Binder side chains at the surface of a YceI-like protein

The surface covered by the binder combined short helices, strand edges and a glycine-rich loop bearing exposed hydrophobic side chains. It belonged to a lipid/polyisoprenoid-binding YceI-like domain-containing protein from a Rhodospirillaceae bacterium. All structures and binding outcomes described here came from computation, and none from experiment.

Target sequence: MLAGTVLTRTVQRFLAADYPIDPAHSSVNFRIDHNGFSSIWGRVNEGSGTISFDPADPESASINLVIQADSVDTNHADRNNHLRSPDFFNTAEFPEITFVSTAVEVTGDNTANVAGDLTMMGVTKEVVFATTFNQVGGFSWAPDTEVVGFSASGTVDRTEFGMMFGVGGLGSEVQVNFEVEAN

Starting minibinder, 64 residues: MYTMDDFPDLKSKLEELSKYMTQYFDSGLKVSEDGEDGYPTKEEYENFQELNKQYQKLLRKRNQ

The predicted pose of the binder on its target:
């Protein structure tokens, strides 16, 4: 299977495959305006998924993410509990937030627009994330490892999913960032 | 009692009511039973919750 390589890296053996997301080195982050004074930042700490990626054909990539809404973390326990309630995520009824890619359009040497179906609170909407392919390969201290890394960002209008609490003061547009390592 | 014909008005009504709820969020996310300073009354909050529930139902119906 794995013919010898001239290089110390294993990147030439990177084939089109499904790479499980590494939760220890991945994050889902968000920020929202608070009455024009500042932003509130948060994370959704528990998630899983896979990336299918072929560096020779990046537009064939696909992404499937499942994020556990009750793992929301804004560094404030009472706020986190409120965010889990029917006023926000309603995690008792809708425990999962999912993203399933539908198209990848290359925009630059290491950038693409990733379109997909975001499902949140039982509502599905197409969203697009501006995505940067950062690296594939191994760590300098472990060059035989095969890791793929991406950063993605976009905005989501929470009112389109029915999350209306606080709109008018707390922003309706949520800035979203994903940092992903998969192996 | 809301239908898809009411959808734009319902969203607008929720936006107006929801601006009042922002003070609620600003005050540490307390749920008030008696309308403490800066919080809606329990009745006002429950009316918002019911209206928002109807909006969410219409969104899911429209979204299939």
């Amino acid at each position: 299977m794995l013919a010898g390589t001239v290089l110390t890296r294993t990147v030439q053996r990177f084939l089109a495959a499904d790479y499980p997301i590494d939760p220890a080195h991945s994050s889902v982050n968000f920020r929202i305006d608070h009455n024009g004074f500042s932003s509130i930042w948060g994370r959704v700490n528990e998630g899983s998924g896979t990336i299918s990626f072929d560096p020779a054909d990046p537009e064939s990539a696909s992404i499937n993410l499942v994020i556990q809404a009750d793992s929301v973390d804004t560094n404030h326990a009472d706020r986190n509990n409120h965010l889990r309630s029917p006023d926000f995520f309603n995690t008792a009824e809708f425990p999962e937030i999912t993203f399933v890619s539908t198209a990848v359009e290359v925009t630059g040497d290491n950038t693409a627009n990733v379109a997909g179906d975001l499902t949140m609170m039982g509502v599905t909407k197409e969203v697009v994330f501006a995505t940067t392919f950062n690296q594939v390969g191994g760590f300098s201290w472990a060059p035989d490892t095969e890791v793929v890394g991406f950063s993605a960002s976009g905005t989501v209008d929470r009112t389109e999913f029915g999350m209306m609490f606080g709109v008018g003061g707390l922003g309706s547009e949520v800035q979203v960032n994903f940092e992903v390592e998969a192996n | 009692m809301y239908t898809m014909d009411d959808f734009p008005d319902l969203k607008s009504k929720l936006e107006e009511l929801s601006k009042y709820m922002t003070q609620y969020f600003d005050s540490g996310l307390k749920v008030s039973e008696d309308g403490e300073d800066g919080y809606p009354t329990k009745e006002e909050y429950e009316n918002f919750q019911e209206l928002n529930k109807q909006y969410q139902k219409l969104l899911r119906k429209r979204n299939q």

The binder's first helix lay along the target's loop from Met164 to Val167. Its second helix placed Phe25 among the target's Ile40, Arg79, Phe88 and Leu170, and its third ran from the target's Asp87 past Gly162 to Thr124. Every mutation was made in the binder, and each design was compared with the template, the best sequence up to that point.

1. Against the starting template, Y24W with L29F likely tied on binding. Binder Tyr24 had touched the target's His82 and Phe165, and Leu29 had touched His82. Both new rings met Phe165 instead, so the added bulk apparently exchanged one contact for another. The template was kept.

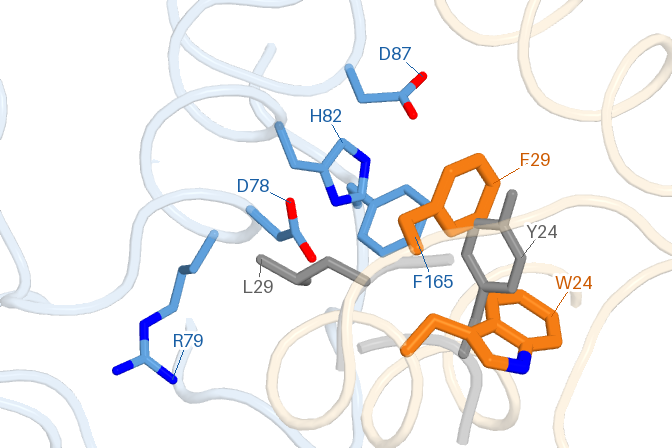
Y24W and L29F near target His82 and Phe165, with old side chains in gray, new ones in orange and target residues in blue. In every panel, a dashed line is a polar contact in that particular model; only those that persist from model to model count as bonds in the text.

2. Predicted binding after L14G, E15D, D26N and L29M was greatly reduced, and the design was dropped. No reliable pose emerged. Binder Leu14 and Glu15 had rested against the target's Met164, Asp26 had hydrogen-bonded to His34, and Leu29 had met His82. Glycine removes a hydrophobic side chain and tends to destabilize helices, making L14G a plausible but unproven cause.

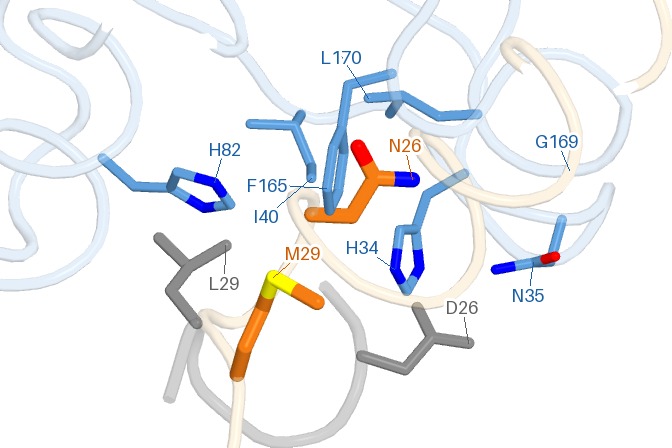
D26N and L29M laid onto the earlier pose, near target His34, Asn35 and His82.

3. With L29G, K42E, N52Q and L59F, the complex was expected to be about as stable as before. Binder Phe59 extended the leucine's contact with target Phe161 to Val123, Glu160 and Gly162, while Gln52 left Met164 to hydrogen-bond with Asp87. Gly29 lost His82, and position 42 remained out of contact. Binder Tyr55 and Arg60 lost hydrogen bonds to the target backbone, perhaps cancelling the gains. The template stood.

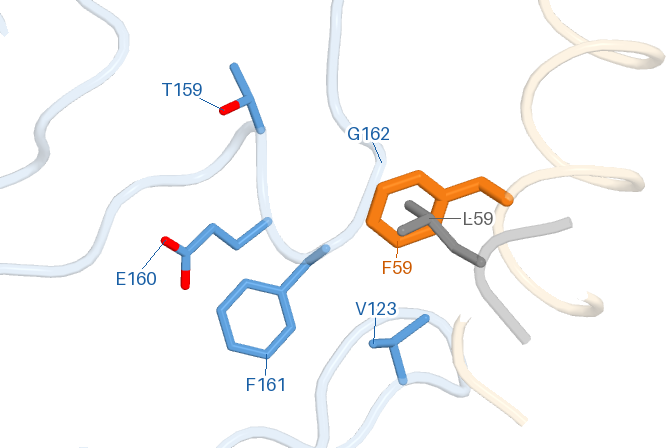
L59F beside target Val123, Glu160, Phe161 and Gly162.

4. The combination of Y24F, F25Y and Y45H likely matched the template, which was retained. Binder Phe24 made no steady contact, and Tyr25 left the pocket around target Ile40 and Phe88 for Phe165. His45 preserved the tyrosine's hydrogen bond to target Asp87. New polar contacts, including a salt bridge from binder Lys11 to target Glu160, may have compensated.

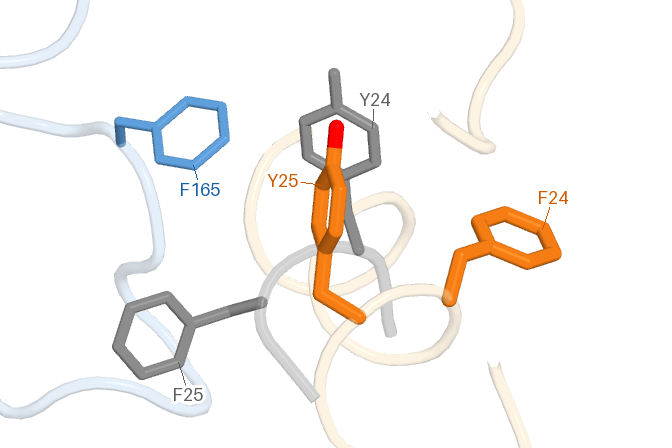
F25Y and Y24F near target Phe165, with the old binder laid onto the new pose.

5. Modelled binding after Q56D and N63T fell sharply, and the template was unchanged. The variant could not be placed with confidence. Binder Gln56 and Asn63 had hydrogen-bonded to the target backbone at Gly162 and Thr124, respectively. Aspartate is shorter than glutamine and cannot ordinarily donate such a bond, while threonine has less reach than asparagine, so either substitution might have loosened the third helix.

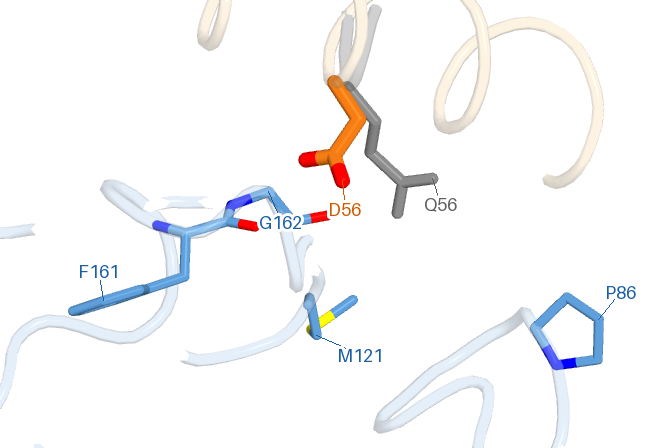
Q56D laid onto the earlier pose, near target Met121, Phe161 and Gly162.

6. Once the binder acquired K11Y, M21W and Y24S, the complex was predicted to be more stable, and this design became the template. Binder Tyr11 replaced the lysine's hydrogen bond to target Thr159 with contact across Thr159 and Met164. Trp21 presented a broad ring to Phe165, where methionine had been, while Ser24 only grazed His82 and Phe165. Better cover of the hydrophobic loop was a reasonable explanation, although no mutation could take sole credit.

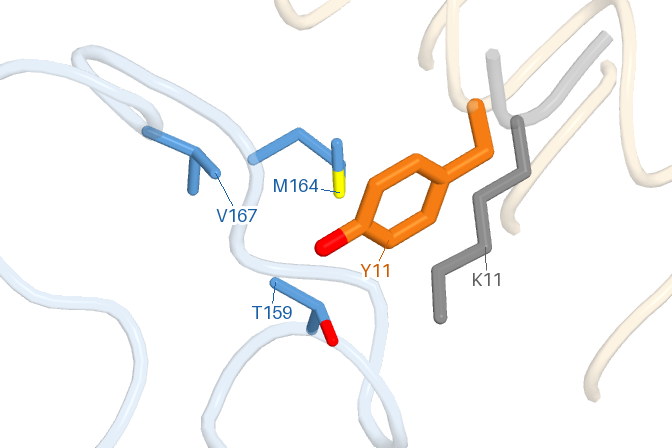
K11Y beside target Thr159, Met164 and Val167.

7. Against the new template, Y11K with R60Q likely drew level and was not adopted. The restored binder Lys11 hydrogen-bonded to target Thr159 and also lay against Met164. Gln60 kept the arginine's bond to the Met121 backbone but exchanged Phe94 for Gly122. The tie suggested that a ring at position 11 was not essential.

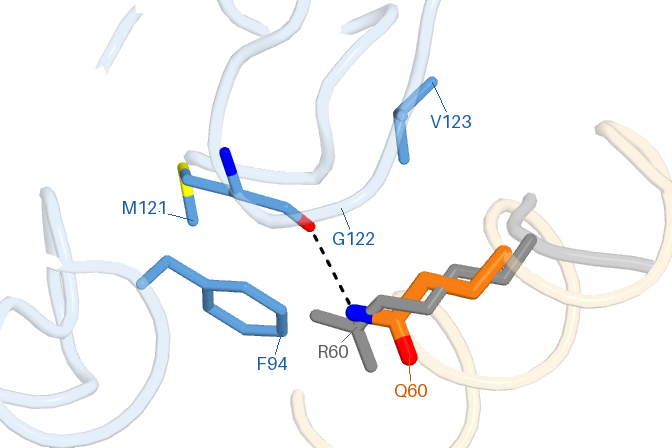
R60Q near target Phe94, Met121 and Gly122.

8. Predicted binding after P8K and L29G improved, and both were carried forward. Binder position 8 made no steady contact with either residue, although removing proline may have steadied the first helix. Where Leu29 had leaned on target His82, Gly29 hydrogen-bonded to it through the backbone. The backbone of binder Phe25 did likewise, while Asp26 lost its bonds to target His34 and His76. Since L29G had also appeared in the tie of design 3, any benefit probably depended on context.

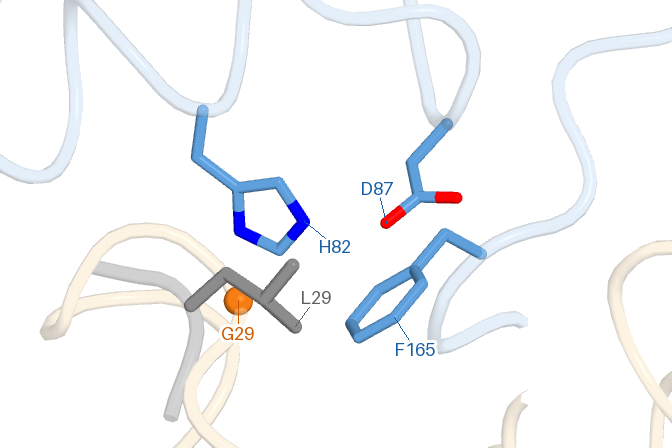
L29G near target His82, Asp87 and Phe165.

9. With E15S, W21F, F25Y and N63D, the complex was expected to be far less stable, so the template stayed. Binder Ser15 lost the glutamate's hold on target Val167 and Gly168, and Asp63 only brushed Thr124, which asparagine had rested against. Phe21 still met Phe165, with a smaller ring. Tyr25 retained Arg79, Phe88 and Leu170 but lost His34 and Ile40. As F25Y had been tolerated in design 4, these losses may have been cumulative.

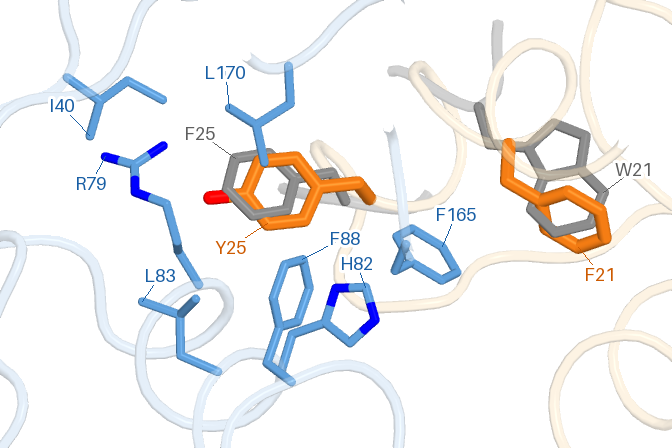
F25Y and W21F among target Ile40, Arg79, Phe88, Phe165 and Leu170.

10. Q49I with L59F likely lost heavily to the template and was discarded. No dependable pose was obtained. Binder Gln49 had been at the fringe of target Asp87, and Leu59 had sat against Glu160 and Phe161. Phe59 had been accommodated in design 3, which cast suspicion on the isoleucine or the altered background, but the contacts did not settle the matter.

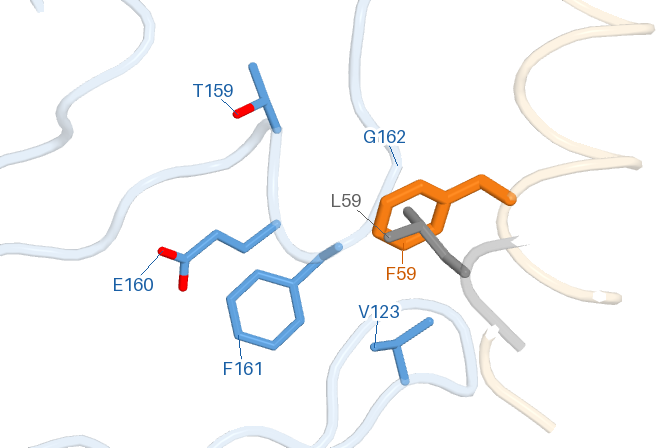
L59F near target Glu160 and Phe161.

11. Modelled binding after T3S, E15K and S27E was essentially unchanged, as was the template. Binder Lys15 lay on target Val167 and Gly168 just as glutamate had, suggesting that length mattered more there than charge. Position 3 stayed clear of the target, and position 27 remained at the margin of target Asp78.

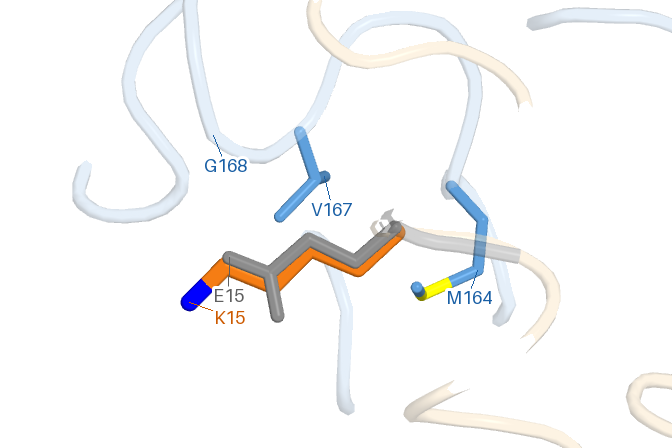
E15K beside target Met164, Val167 and Gly168.

12. With S18L, W21M, F25Y and L59R in the binder, the complex was predicted to be much less stable, and none was retained. Its pose was uncertain. Leucine could not reproduce the hydrogen bond from binder Ser18 to the target's Gly166 backbone. Methionine withdrew the ring facing Phe165, tyrosine added a hydroxyl at the largely hydrophobic pocket, and arginine brought charge to the site beside Phe161. Any of these could have contributed.

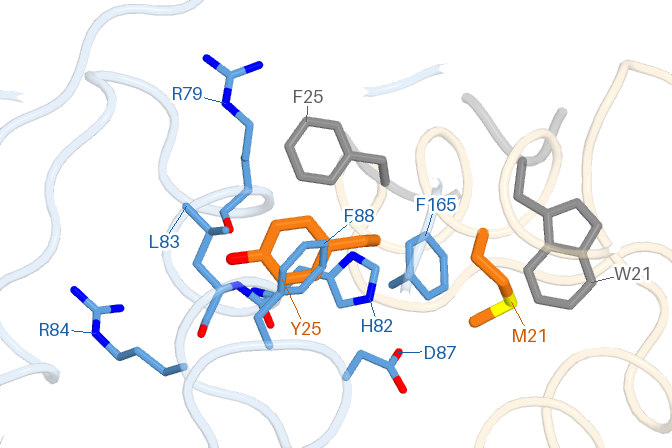
F25Y and W21M laid onto the earlier pose, near target Arg79, Phe88 and Phe165.

13. The design carrying K19M, F25R and N52R likely bound far more weakly than the template and was set aside. Binder Met19 kept the lysine's contact with target Gly168, and Arg52, replacing a scarcely engaged asparagine, bonded to the Pro86 backbone. Arg25 touched Phe165 and Leu170 but gave up His34, Ile40, Arg79 and Phe88, and the salt bridge from binder Asp26 to target Arg79 disappeared. A positive charge probably suited this pocket poorly, given the arginine already lining it.

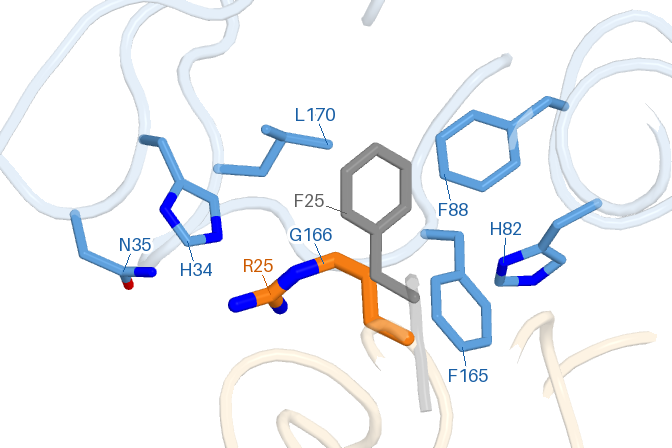
F25R near target His34, Phe88, Phe165 and Leu170.

14. Predicted binding after L14I and D26M was reduced, and the template was kept. Binder Ile14 still met target Met164, whereas Met26 exchanged the aspartate's salt bridge with Arg79 for contact with His34. Binder Phe25 and Tyr55 also lost hydrogen bonds. The missing charge pair was a plausible cause, though isoleucine's poorer fit to a helix could not be excluded.

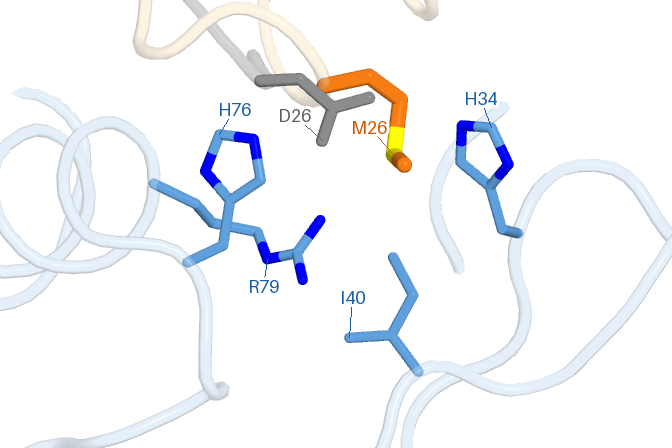
D26M near target His34 and Arg79.

15. With M4E, E15K, Q23R and S27E, the complex was expected to be more stable, and the design became the template. Binder Lys15 maintained contact with target Val167 and Gly168, Glu27 remained peripheral to Asp78, and binder Ser18 gained contact with Phe165. Because E15K and S27E had been part of the tie in design 11, the difference pointed toward Glu4 and Arg23. Neither steadily touched the target, so the contacts left the gain largely unexplained.

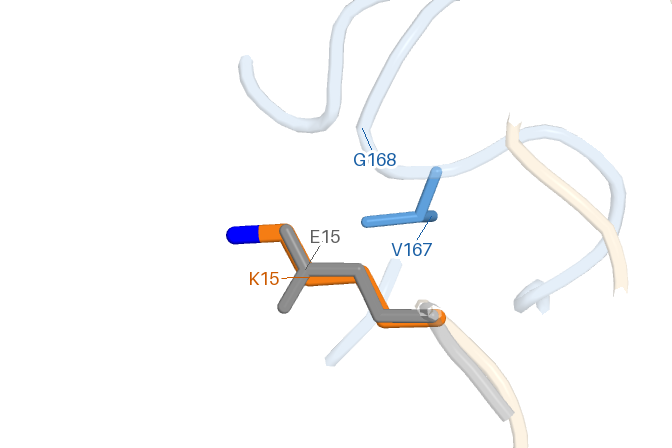
E15K beside target Val167 and Gly168.

Design 15 was the best overall, with a confidently modelled interface and predicted binding far better than at the start. It carried M4E, P8K, K11Y, E15K, M21W, Q23R, Y24S, S27E and L29G.

Final sequence: MYTEDDFKDLYSKLKELSKYWTRSFDEGGKVSEDGEDGYPTKEEYENFQELNKQYQKLLRKRNQ

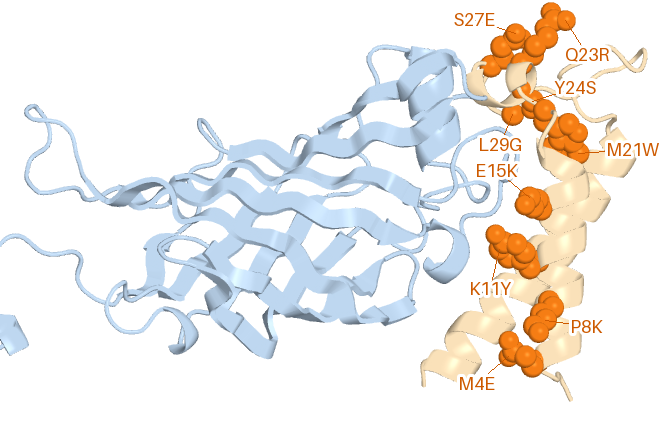
The final complex, with the target in pale blue, the binder in pale orange and side chains that differ from the start as orange spheres.

The predictions favored a binder that covered the target's Met164 and Phe165 with hydrophobic side chains, here Leu14, Trp21, Phe48 and Tyr55, with tyrosine or lysine at position 11. They favored a long side chain of either charge at binder position 15, phenylalanine at 25 for the pocket around target Ile40 and Phe88, aspartate at 26 opposite Arg79, and small residues at 24 and 29 beside His82. The target's exposed backbone was served by hydrogen-bond donors at binder Ser18, Tyr55, Gln56, Arg60 and Asn63, and its Asp87 by tyrosine or histidine at 45. Although mutations were always tested in groups, the predictions argued against charge at 25 or 59, loss of the acid at 26, shortened side chains at 14 and 15, and removal of the donors at 18, 56 and 63.